# Shaping an antibody Fv against cytochrome c-550

The antibody covered a surface of Paenibacillus cytochrome c-550 where helices met loops, and where methionine, proline and cysteine side chains lay among charged and polar ones. All contacts and binding outcomes described here came from predicted structures, and none was measured.

Target sequence: MKWTKWTAVILIAIAVAGCGSKAEPNGLEASGSTISKEEVAENTIYKSNCLSCHGAQLEGNMGPALSTIGAKKSKDEIVQIIEDGKGRMSGFKNRLKEEEIHSLAEWLADKK

Starting Fv: VH: EVQLVESGGGLVQPGGSLRLSCAASGFTINEYSIHWVRQAPGKGLEWVAAIFANLGQTYYADSVKGRFTISADTSKNTAYLQMNSLRAEDTAVYYCSRFDNKENGTVWGQGTLVTVSS VL: DIQMTQSPSSLSASVGDRVTITCRASQDDDGPFAWYQQKPGKAPKLLIYSASSLQSGVPSRFSGSRSGTDFTLTISSLQPEDFATYYCQQTDWFSVTFGQGTKVEIK

This is the structural model for those sequences.
């Protein structure tokens, strides 16, 4: 699995921000359950590019929910969708850097 | 607490122009898309335009493309619909809306009437 | 572009009747789907979001369902305040499409 090293630079590294869940329960309830607004707000790429269509907690809006997308699609599939678009969702290949796309896809792939 | 308030409707002659405003409160328009929907007297709902202010993207129904321009001023938390080259068939109540697919997410304004008549 | 075919365009019914209104989308789409009620002089009121989820404050006699590209709004026992026009709405990412409406009138 690999996008690997180069990609990480950003988002995933955002681990930085990533722990801002509500309080703590990071743990685990069944995964894929409630995603905190704080965690989402810390992902500035999602907030700036995806939130208006997919929601402030990945719950969906004009576009579908992404709260369990990692259970449905692999990281590579998510990268392809972000780069090229799908259906009416335009691709981001010319709007985001490759590393940003890969980091966003890795972050989304963890949502199960 | 989440509200949209339209203003700027009125009577205008064919070929004229009018600018509608949609003032938002309780949320920031940069986090949502704002839509205009119109309803001609006795007719159904017709989607007109959308703006995704964070993406800098605007979309229009074919019936208004080239004549109407949707815009936003995020510092005033307000969206606008500039309507040019107005025609009698543009006569309608114009609503602005925030569509948000969840409980209590979708919001409509009260509507503002635009009458295009000589 | 998604086309919505809403039927019937009008119907007459009595208090207590079960009423069913249907919308068919021209394409299979993942976008959100909603039902609205509108009374003269008022903005549309959301009844159902996500095809089958009941909006807060809406009576449980309203329900929505989906089968493929066919969407149905059901009023299980029509009440006097339910005489109104109903619209379906399909969201398609950047735009929305409304059905042409169903006017429910007193028989």
């Amino acid at each position: 699995m690999k996008w690997t090293k180069w990609t990480a630079v950003i988002l995933i590294a955002i681990a930085v921000a990533g722990c801002g869940s509500k309080a703590e329960p990071n743990g685990l309830e069944a995964s894929g359950s409630t995603i905190s607004k704080e965690e989402v707000a810390e992902n500035t790429i999602y907030k700036s590019n995806c939130l208006s269509c997919h929601g402030a907690q990945l719950e969906g809006n004009m576009g579908p929910a992404l709260s369990t997308i990692g259970a449905k699609k692999s990281k590579d599939e998510i990268v392809q969708i972000i780069e090229d678009g799908k259906g009416r969702m335009s691709g981001f290949k010319n709007r985001l850097k490759e590393e940003e796309i890969h980091s966003l896809a890795e972050w989304l792939a963890d949502k199960k | 607490e989440v509200q949209l308030v339209e203003s700027g409707g009125g009577l205008v002659q064919p070929g004229g122009s009018l600018r509608l405003s949609c003032a938002a409160s309780g949320f920031t328009i940069n986090e949502y898309s704002i839509h205009w929907v119109r309803q001609a007297p006795g007719k159904g709902l017709e989607w007109v335009a959308a703006i995704f202010a964070n993406l800098g993207q605007t979309y229009y129904a074919d019936s208004v493309k080239g004549r109407f321009t949707i815009s936003a001023d995020t510092s005033k938390n307000t969206a606008y619909l500039q309507m040019n080259s107005l025609r009698a068939e543009d006569t309608a109540v114009y609503y602005c809306s925030r569509f948000d697919n969840k409980e209590n997410g979708t919001v409509w304004g009260q509507g503002t009437l635009v009458t295009v008549s000589s | 572009d998604i086309q919505m075919t809403q039927s019937p365009s009008s119907l007459s019914a009595s208090v207590g009747d079960r009423v069913t209104i249907t919308c068919r989308a021209s394409q299979d789409d993942d976008g959100p789907f909603a039902w609205y009620q509108q009374k003269p002089g008022k903005a549309p009121k959301l009844l159902i979001y996500s095809a089958s989820s009941l909006q807060s404050g809406v009576p449980s006699r309203f329900s929505g369902s989906r089968s493929g590209t066919d969407f149905t709004l059901t009023i299980s026992s029509l009440q006097p305040e339910d005489f109104a026009t109903y619209y379906c709405q399909q969201t398609d990412w950047f735009s929305v499409t409304f059905g042409q409406g169903t006017k429910v009138e007193i028989k």

Numbering runs sequentially along each chain rather than following an antibody scheme. Antibody residues carry VH or VL, and residues without either label belong to the target.

At the start, VH H35, VH F52 and VL T91 gathered around target M62, while VL W93 lay against H54, G63, P64, R88 and M89. Each variant was built from and compared with the reference, the best design up to that point.

## VH K102->A + VL P32->N

This pair was predicted to be damaging. In CDR-H3, VH K102 had formed a salt bridge with target E59, which alanine could not make, while VL P32 had only grazed N61 and M62. The variant could not be placed reliably on the target, leaving the cause uncertain.

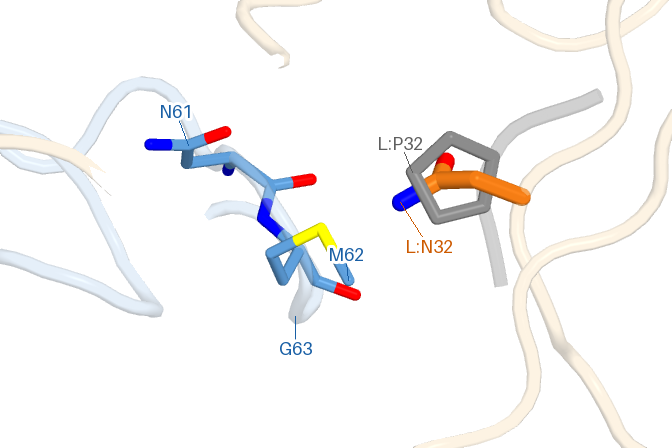
VL P32->N beside target N61, M62 and G63, with the old side chain gray, the new one orange and target residues blue. The close-ups each come from a single predicted structure, whose polar contacts are dashed; a bond that most other predictions lack is treated as absent in the text.

## VH N30->R + VH D100->T + VL D92->W

The predicted effect was strongly negative, and no dependable complex emerged. VH N30 had lacked a steady contact, and VH D100 had rested on target N61. Tryptophan removed the charge that paired VL D92 with R88, a plausible cost that this combination did not isolate.

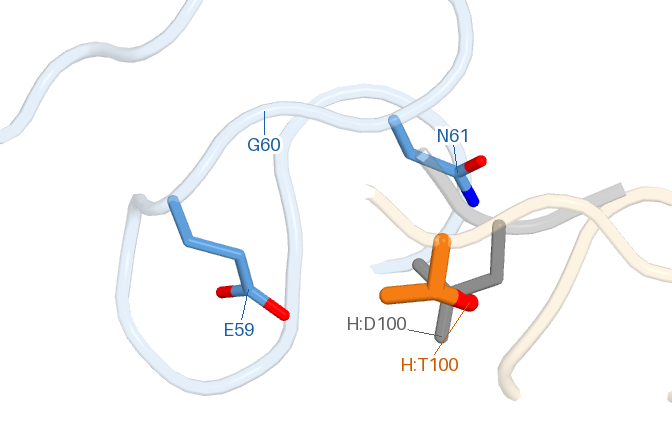
VH D100->T with target E59, G60 and N61.

## VH I29->L + VH F99->L + VL S95->E

Predicted affinity decreased sharply, and the binding geometry became uncertain. The old contacts offered little explanation: VH I29 had no steady partner, while VH F99 and VL S95 merely brushed the region of target M62.

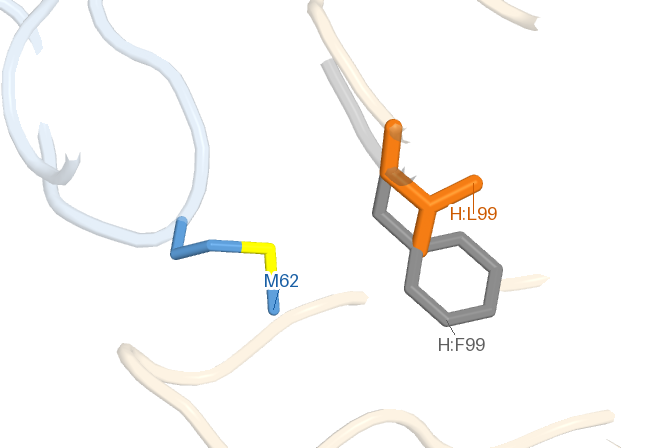
VH F99->L next to target M62.

## VH N104->D

This replacement was expected to hurt. Neither asparagine nor aspartate held a steady target contact, yet the Fv shifted and VH E31 lost its packing on target L51. The added charge may have acted indirectly, through an already acidic CDR-H3.

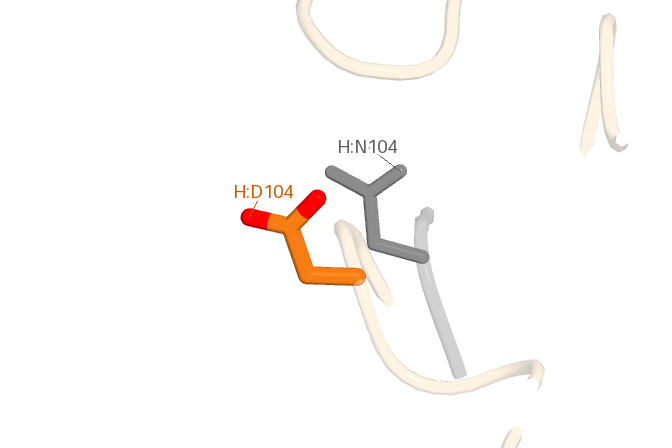
VH N104->D, with no target residue near enough to draw.

## VH D100->G

Glycine was predicted to be advantageous, and this variant became the reference. Aspartate had packed on target N61 but sat near the like charge of E59, whereas glycine only skimmed N61.

As the Fv shifted, VH N104 gained hydrogen bonds to K37 and E59, VH E31 moved from L51 to K47, and VH K102 lost its salt bridge to E59. Relief of repulsion, or greater backbone freedom, probably allowed a better overall fit.

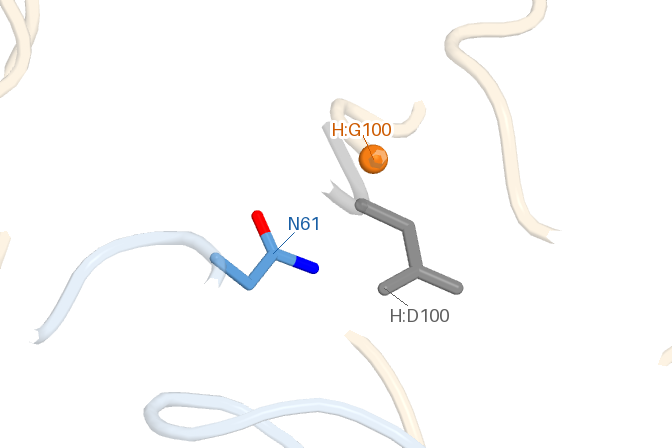
VH D100->G beside target N61.

## VH L55->R

Arginine was predicted to be severely damaging, leaving no credible binding arrangement. This CDR-H2 leucine had lightly touched target N49, S52 and R95. A long, positive side chain may have been repelled by R95 or lacked room.

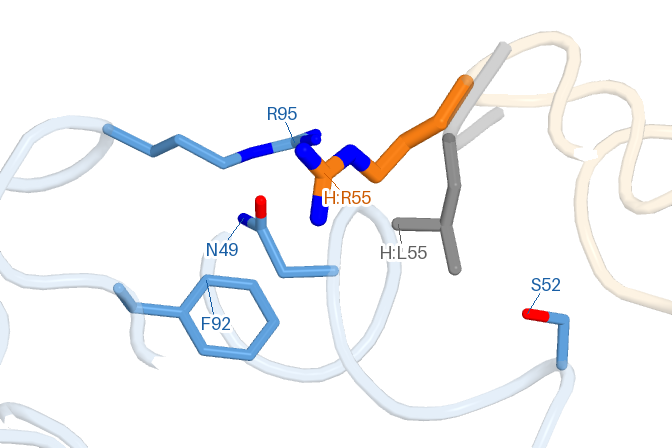
VH L55->R among target N49, S52, F92 and R95.

## VH N104->R + VL Y49->V + VL D92->Y

These replacements were expected to hurt greatly, and the complex was poorly defined. VH N104 had hydrogen-bonded to target K37, Q57 and E59, so arginine risked repelling the lysine. Tyrosine could not preserve the salt bridge from VL D92 to R88. The framework residue VL Y49 had made no steady contact.

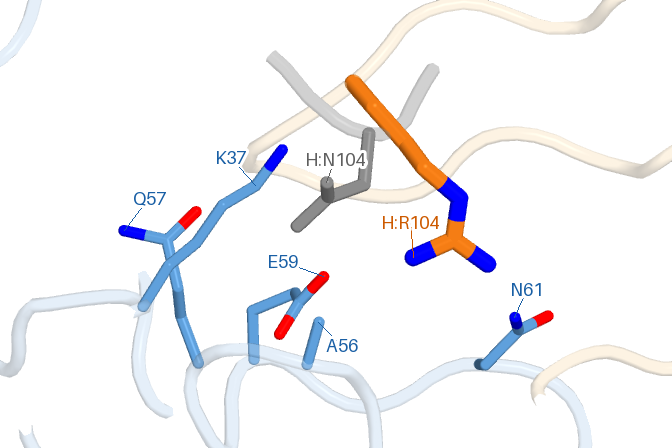
VH N104->R with target K37, A56, Q57, E59 and N61.

## VH N104->D + VL P32->Q + VL D92->N

Predicted affinity increased, and all three replacements entered the reference. VH D104 exchanged the asparagine's hydrogen bonds for a salt bridge with target K37. VL N92 gave up the salt bridge to R88 but still packed there, adding a backbone hydrogen bond. VL Q32 lightly touched the target loop where proline had packed on N61.

The Fv shifted, bringing VH N101 against E59 and VH K102 against Q57. Aspartate at VH 104 had been unfavorable earlier, when it had no partner, which suggested that its value depended on context.

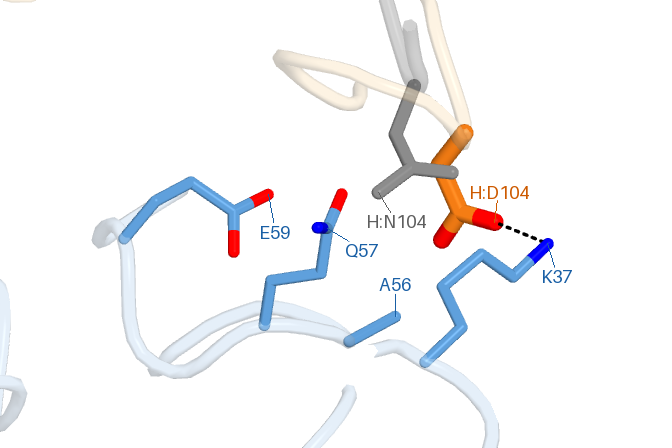
VH N104->D with target K37, A56, Q57 and E59.

## VH Y32->V + VH K102->H

This pair had a strongly negative predicted effect and gave no trustworthy placement. VH Y32 in CDR-H1 had lain against target L51, and VH K102 along Q57 and E59. Valine may have been too short to replace the ring, although histidine could also have contributed.

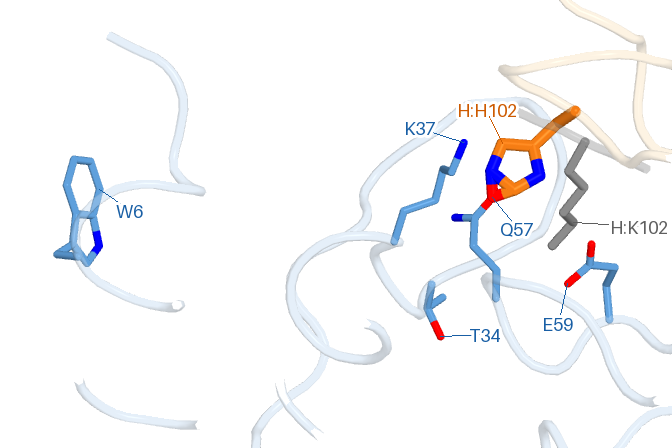
VH K102->H with target W6, T34, K37, Q57 and E59.

## VH Y32->I + VH N101->I

The two isoleucines were predicted to be highly damaging. In a shifted complex, VH I32 met target N61 instead of L51, and VH E31 lost its hold on K47 and S52. VH I101 packed on E59 and G60, but its nonpolar side chain could not reproduce asparagine's hydrogen bond to the G60 backbone.

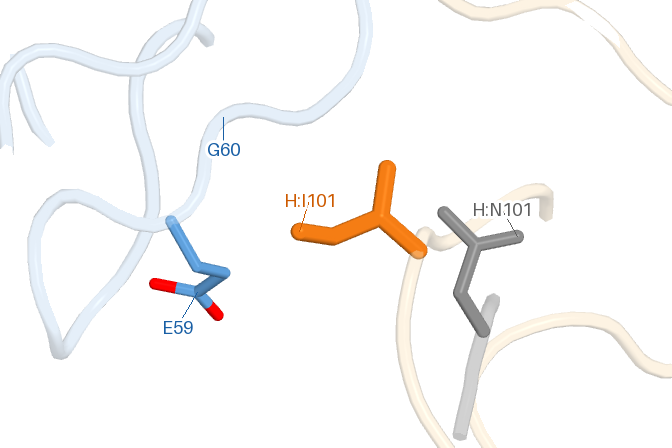
VH N101->I against target E59 and G60.

## VH Y32->T + VH S33->A + VL W93->M

Predicted affinity fell steeply, with no reliable complex to inspect. VH S33 had made only glancing contacts, but two well-engaged rings disappeared: VH Y32 on target L51, and VL W93 across the patch around P64 and M89. Threonine and flexible methionine probably covered these surfaces poorly.

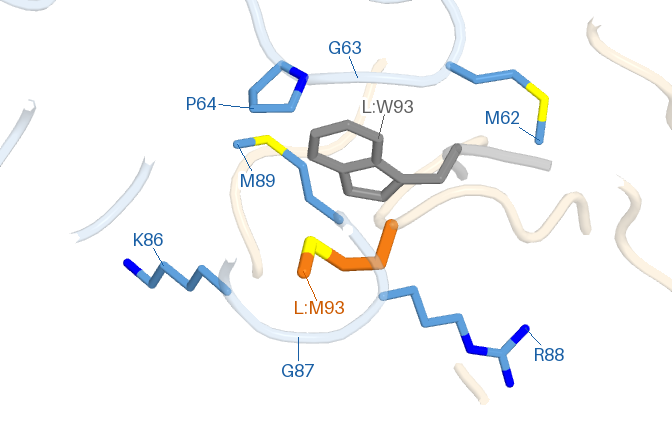
VL W93->M with target M62, G63, P64, K86, G87, R88 and M89.

## VH K102->G + VL S53->K + VL W93->F

This combination was predicted to be tolerated, with no clear gain, so the reference stayed. VL F93 kept tryptophan's packing partners and its backbone hydrogen bond with target M62, suggesting that a smaller aromatic ring sufficed. VH G102 lost contact with Q57 and E59, perhaps offset by new packing of VH E103 on Q57 and VH F99 on M62. VL position 53 had no steady partner before or after.

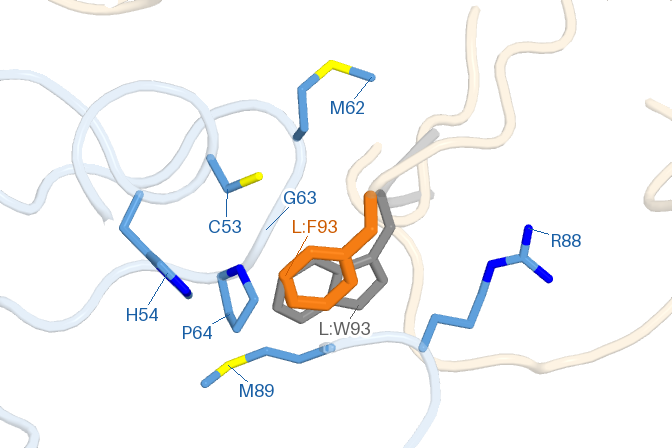
VL W93->F with target C53, H54, M62, G63, P64, R88 and M89.

## VH Y32->G + VH S33->A + VL S95->T

A large decrease in affinity was predicted. VH G32 lost the packing on target L51, and neighboring VH E31 lost its backbone hydrogen bond with S52. The two serines had made only faint contacts. Every variant lacking VH Y32 had fared badly, implicating the tyrosine, though it was never replaced alone.

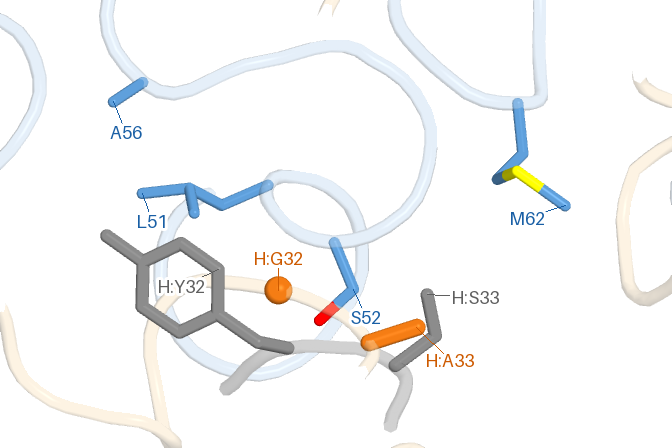
VH Y32->G + VH S33->A near target L51, S52, A56 and M62.

## VH F52->Q + VH L55->T + VL N92->Y

The predicted effect was again very negative, and the Fv found no convincing position. VH F52 had packed on target C53 and M62, and VH L55 on target F92, nonpolar partners that probably suited glutamine and threonine less well. Tyrosine also added bulk where VL N92 had met R88.

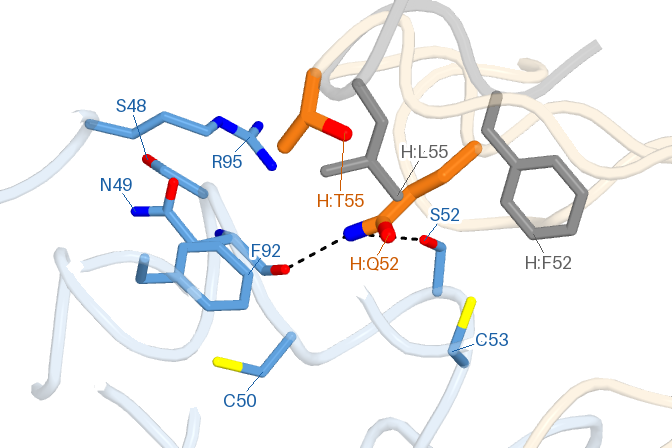
VH F52->Q + VH L55->T with target S48, N49, C50, S52, C53, F92 and R95.

## VH E31->Y + VL S95->E

This pair was expected to help, and both replacements were carried forward. VH Y31 surrendered a salt bridge to target K47 but packed on both K47 and S48, keeping the backbone hydrogen bond with S52. VL E95 formed a salt bridge with R88, which serine had scarcely reached. The same glutamate had appeared in a poor earlier variant, but with different companions and with acidic VL D92 already engaging R88.

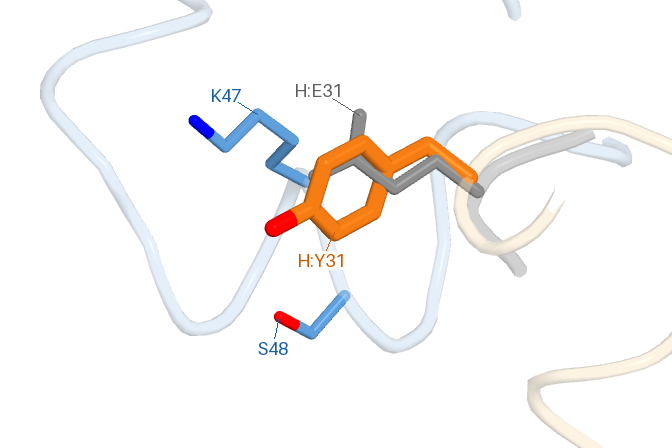
VH E31->Y beside target K47 and S48.

## VH Y31->G + VH D104->G + VL Q32->I

Together these were predicted to be very damaging, and the binding mode was unresolved. The glycines removed the ring that had rested on target K47 and S48 and the charge paired with K37, possibly loosening both loops as well. Branched isoleucine replaced a glutamine that had packed on G63.

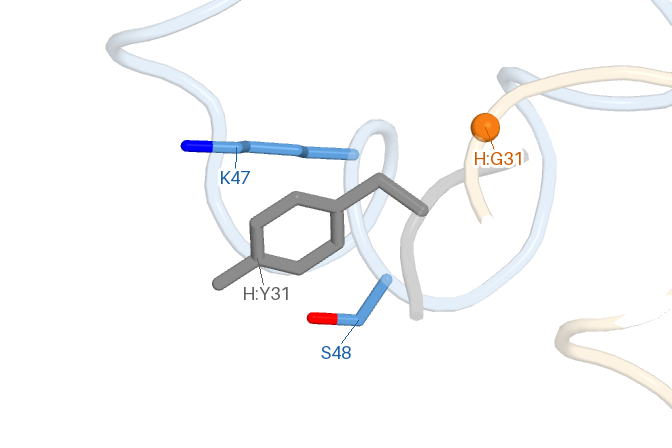
VH Y31->G beside target K47 and S48.

## VL E95->G

Predicted affinity decreased. The salt bridge to target R88 vanished, glycine made only marginal contact with M62, and the Fv shifted. Because this replacement stood alone, it directly supported a contribution from the glutamate.

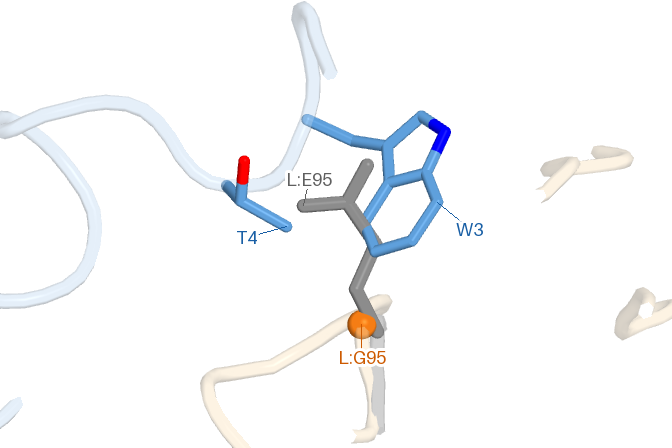
VL E95->G with target W3 and T4.

## VH N54->D + VL E95->D

The two aspartates had a negative predicted effect. VH D54 traded a hydrogen bond to the target S48 backbone for bonds with S52 and R95. The shorter VL D95 retained the R88 salt bridge, while VL Q32 lost its packing on G63. These contacts did not clearly identify the cause.

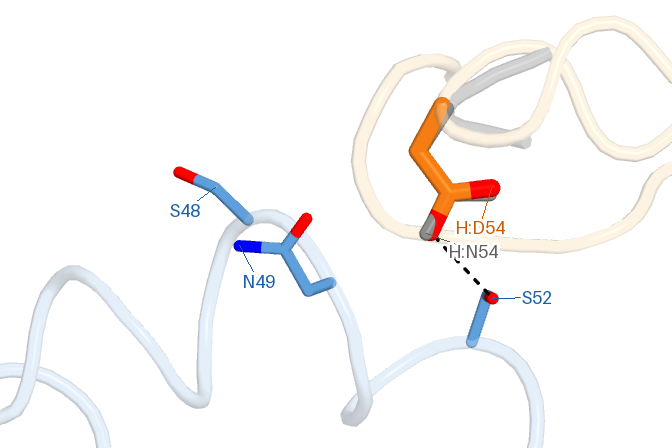
VH N54->D near target S48, N49 and S52.

## The resulting design and what the target favored

The best design carried VH E31->Y + VH D100->G + VH N104->D + VL P32->Q + VL D92->N + VL S95->E, and was predicted to bind far better than the start.

Final Fv: VH: EVQLVESGGGLVQPGGSLRLSCAASGFTINYYSIHWVRQAPGKGLEWVAAIFANLGQTYYADSVKGRFTISADTSKNTAYLQMNSLRAEDTAVYYCSRFGNKEDGTVWGQGTLVTVSS VL: DIQMTQSPSSLSASVGDRVTITCRASQDDDGQFAWYQQKPGKAPKLLIYSASSLQSGVPSRFSGSRSGTDFTLTISSLQPEDFATYYCQQTNWFEVTFGQGTKVEIK

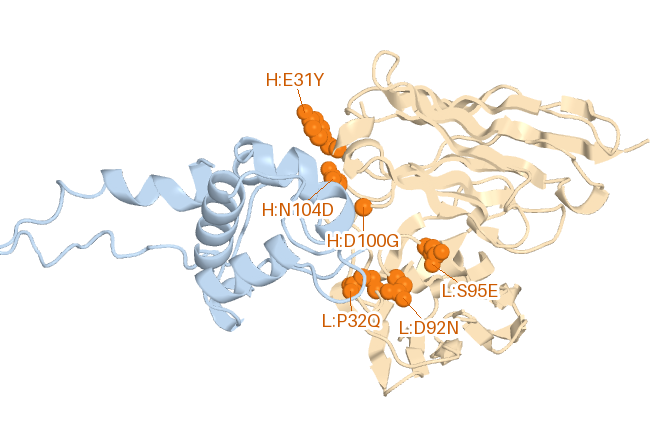
The final complex, with the target pale blue, the Fv pale orange and side chains differing from the start as orange spheres.

The predictions favored a largely aromatic center. VH H35, VH F52, VL T91 and VL V96 surrounded target M62, and either tryptophan or phenylalanine at VL 93 covered the patch around P64 and M89. Tyrosines at VH 31 and VH 32 suited the helix bearing K47, S48 and L51, and leucine at VH 55 suited target F92.

Around this center, they favored acids facing basic residues, with VL E95 at R88 and VH D104 at K37, and asparagines at VH 54 and VH 101 bonding to the target backbone. Single replacements gave the clearest guidance: prefer glycine to aspartate at VH 100 near E59, avoid arginine at VH 55 near R95, and keep glutamate at VL 95. Combined variants also argued, less directly, against removing the rings at VH 31, VH 32, VH 52 and VL 93.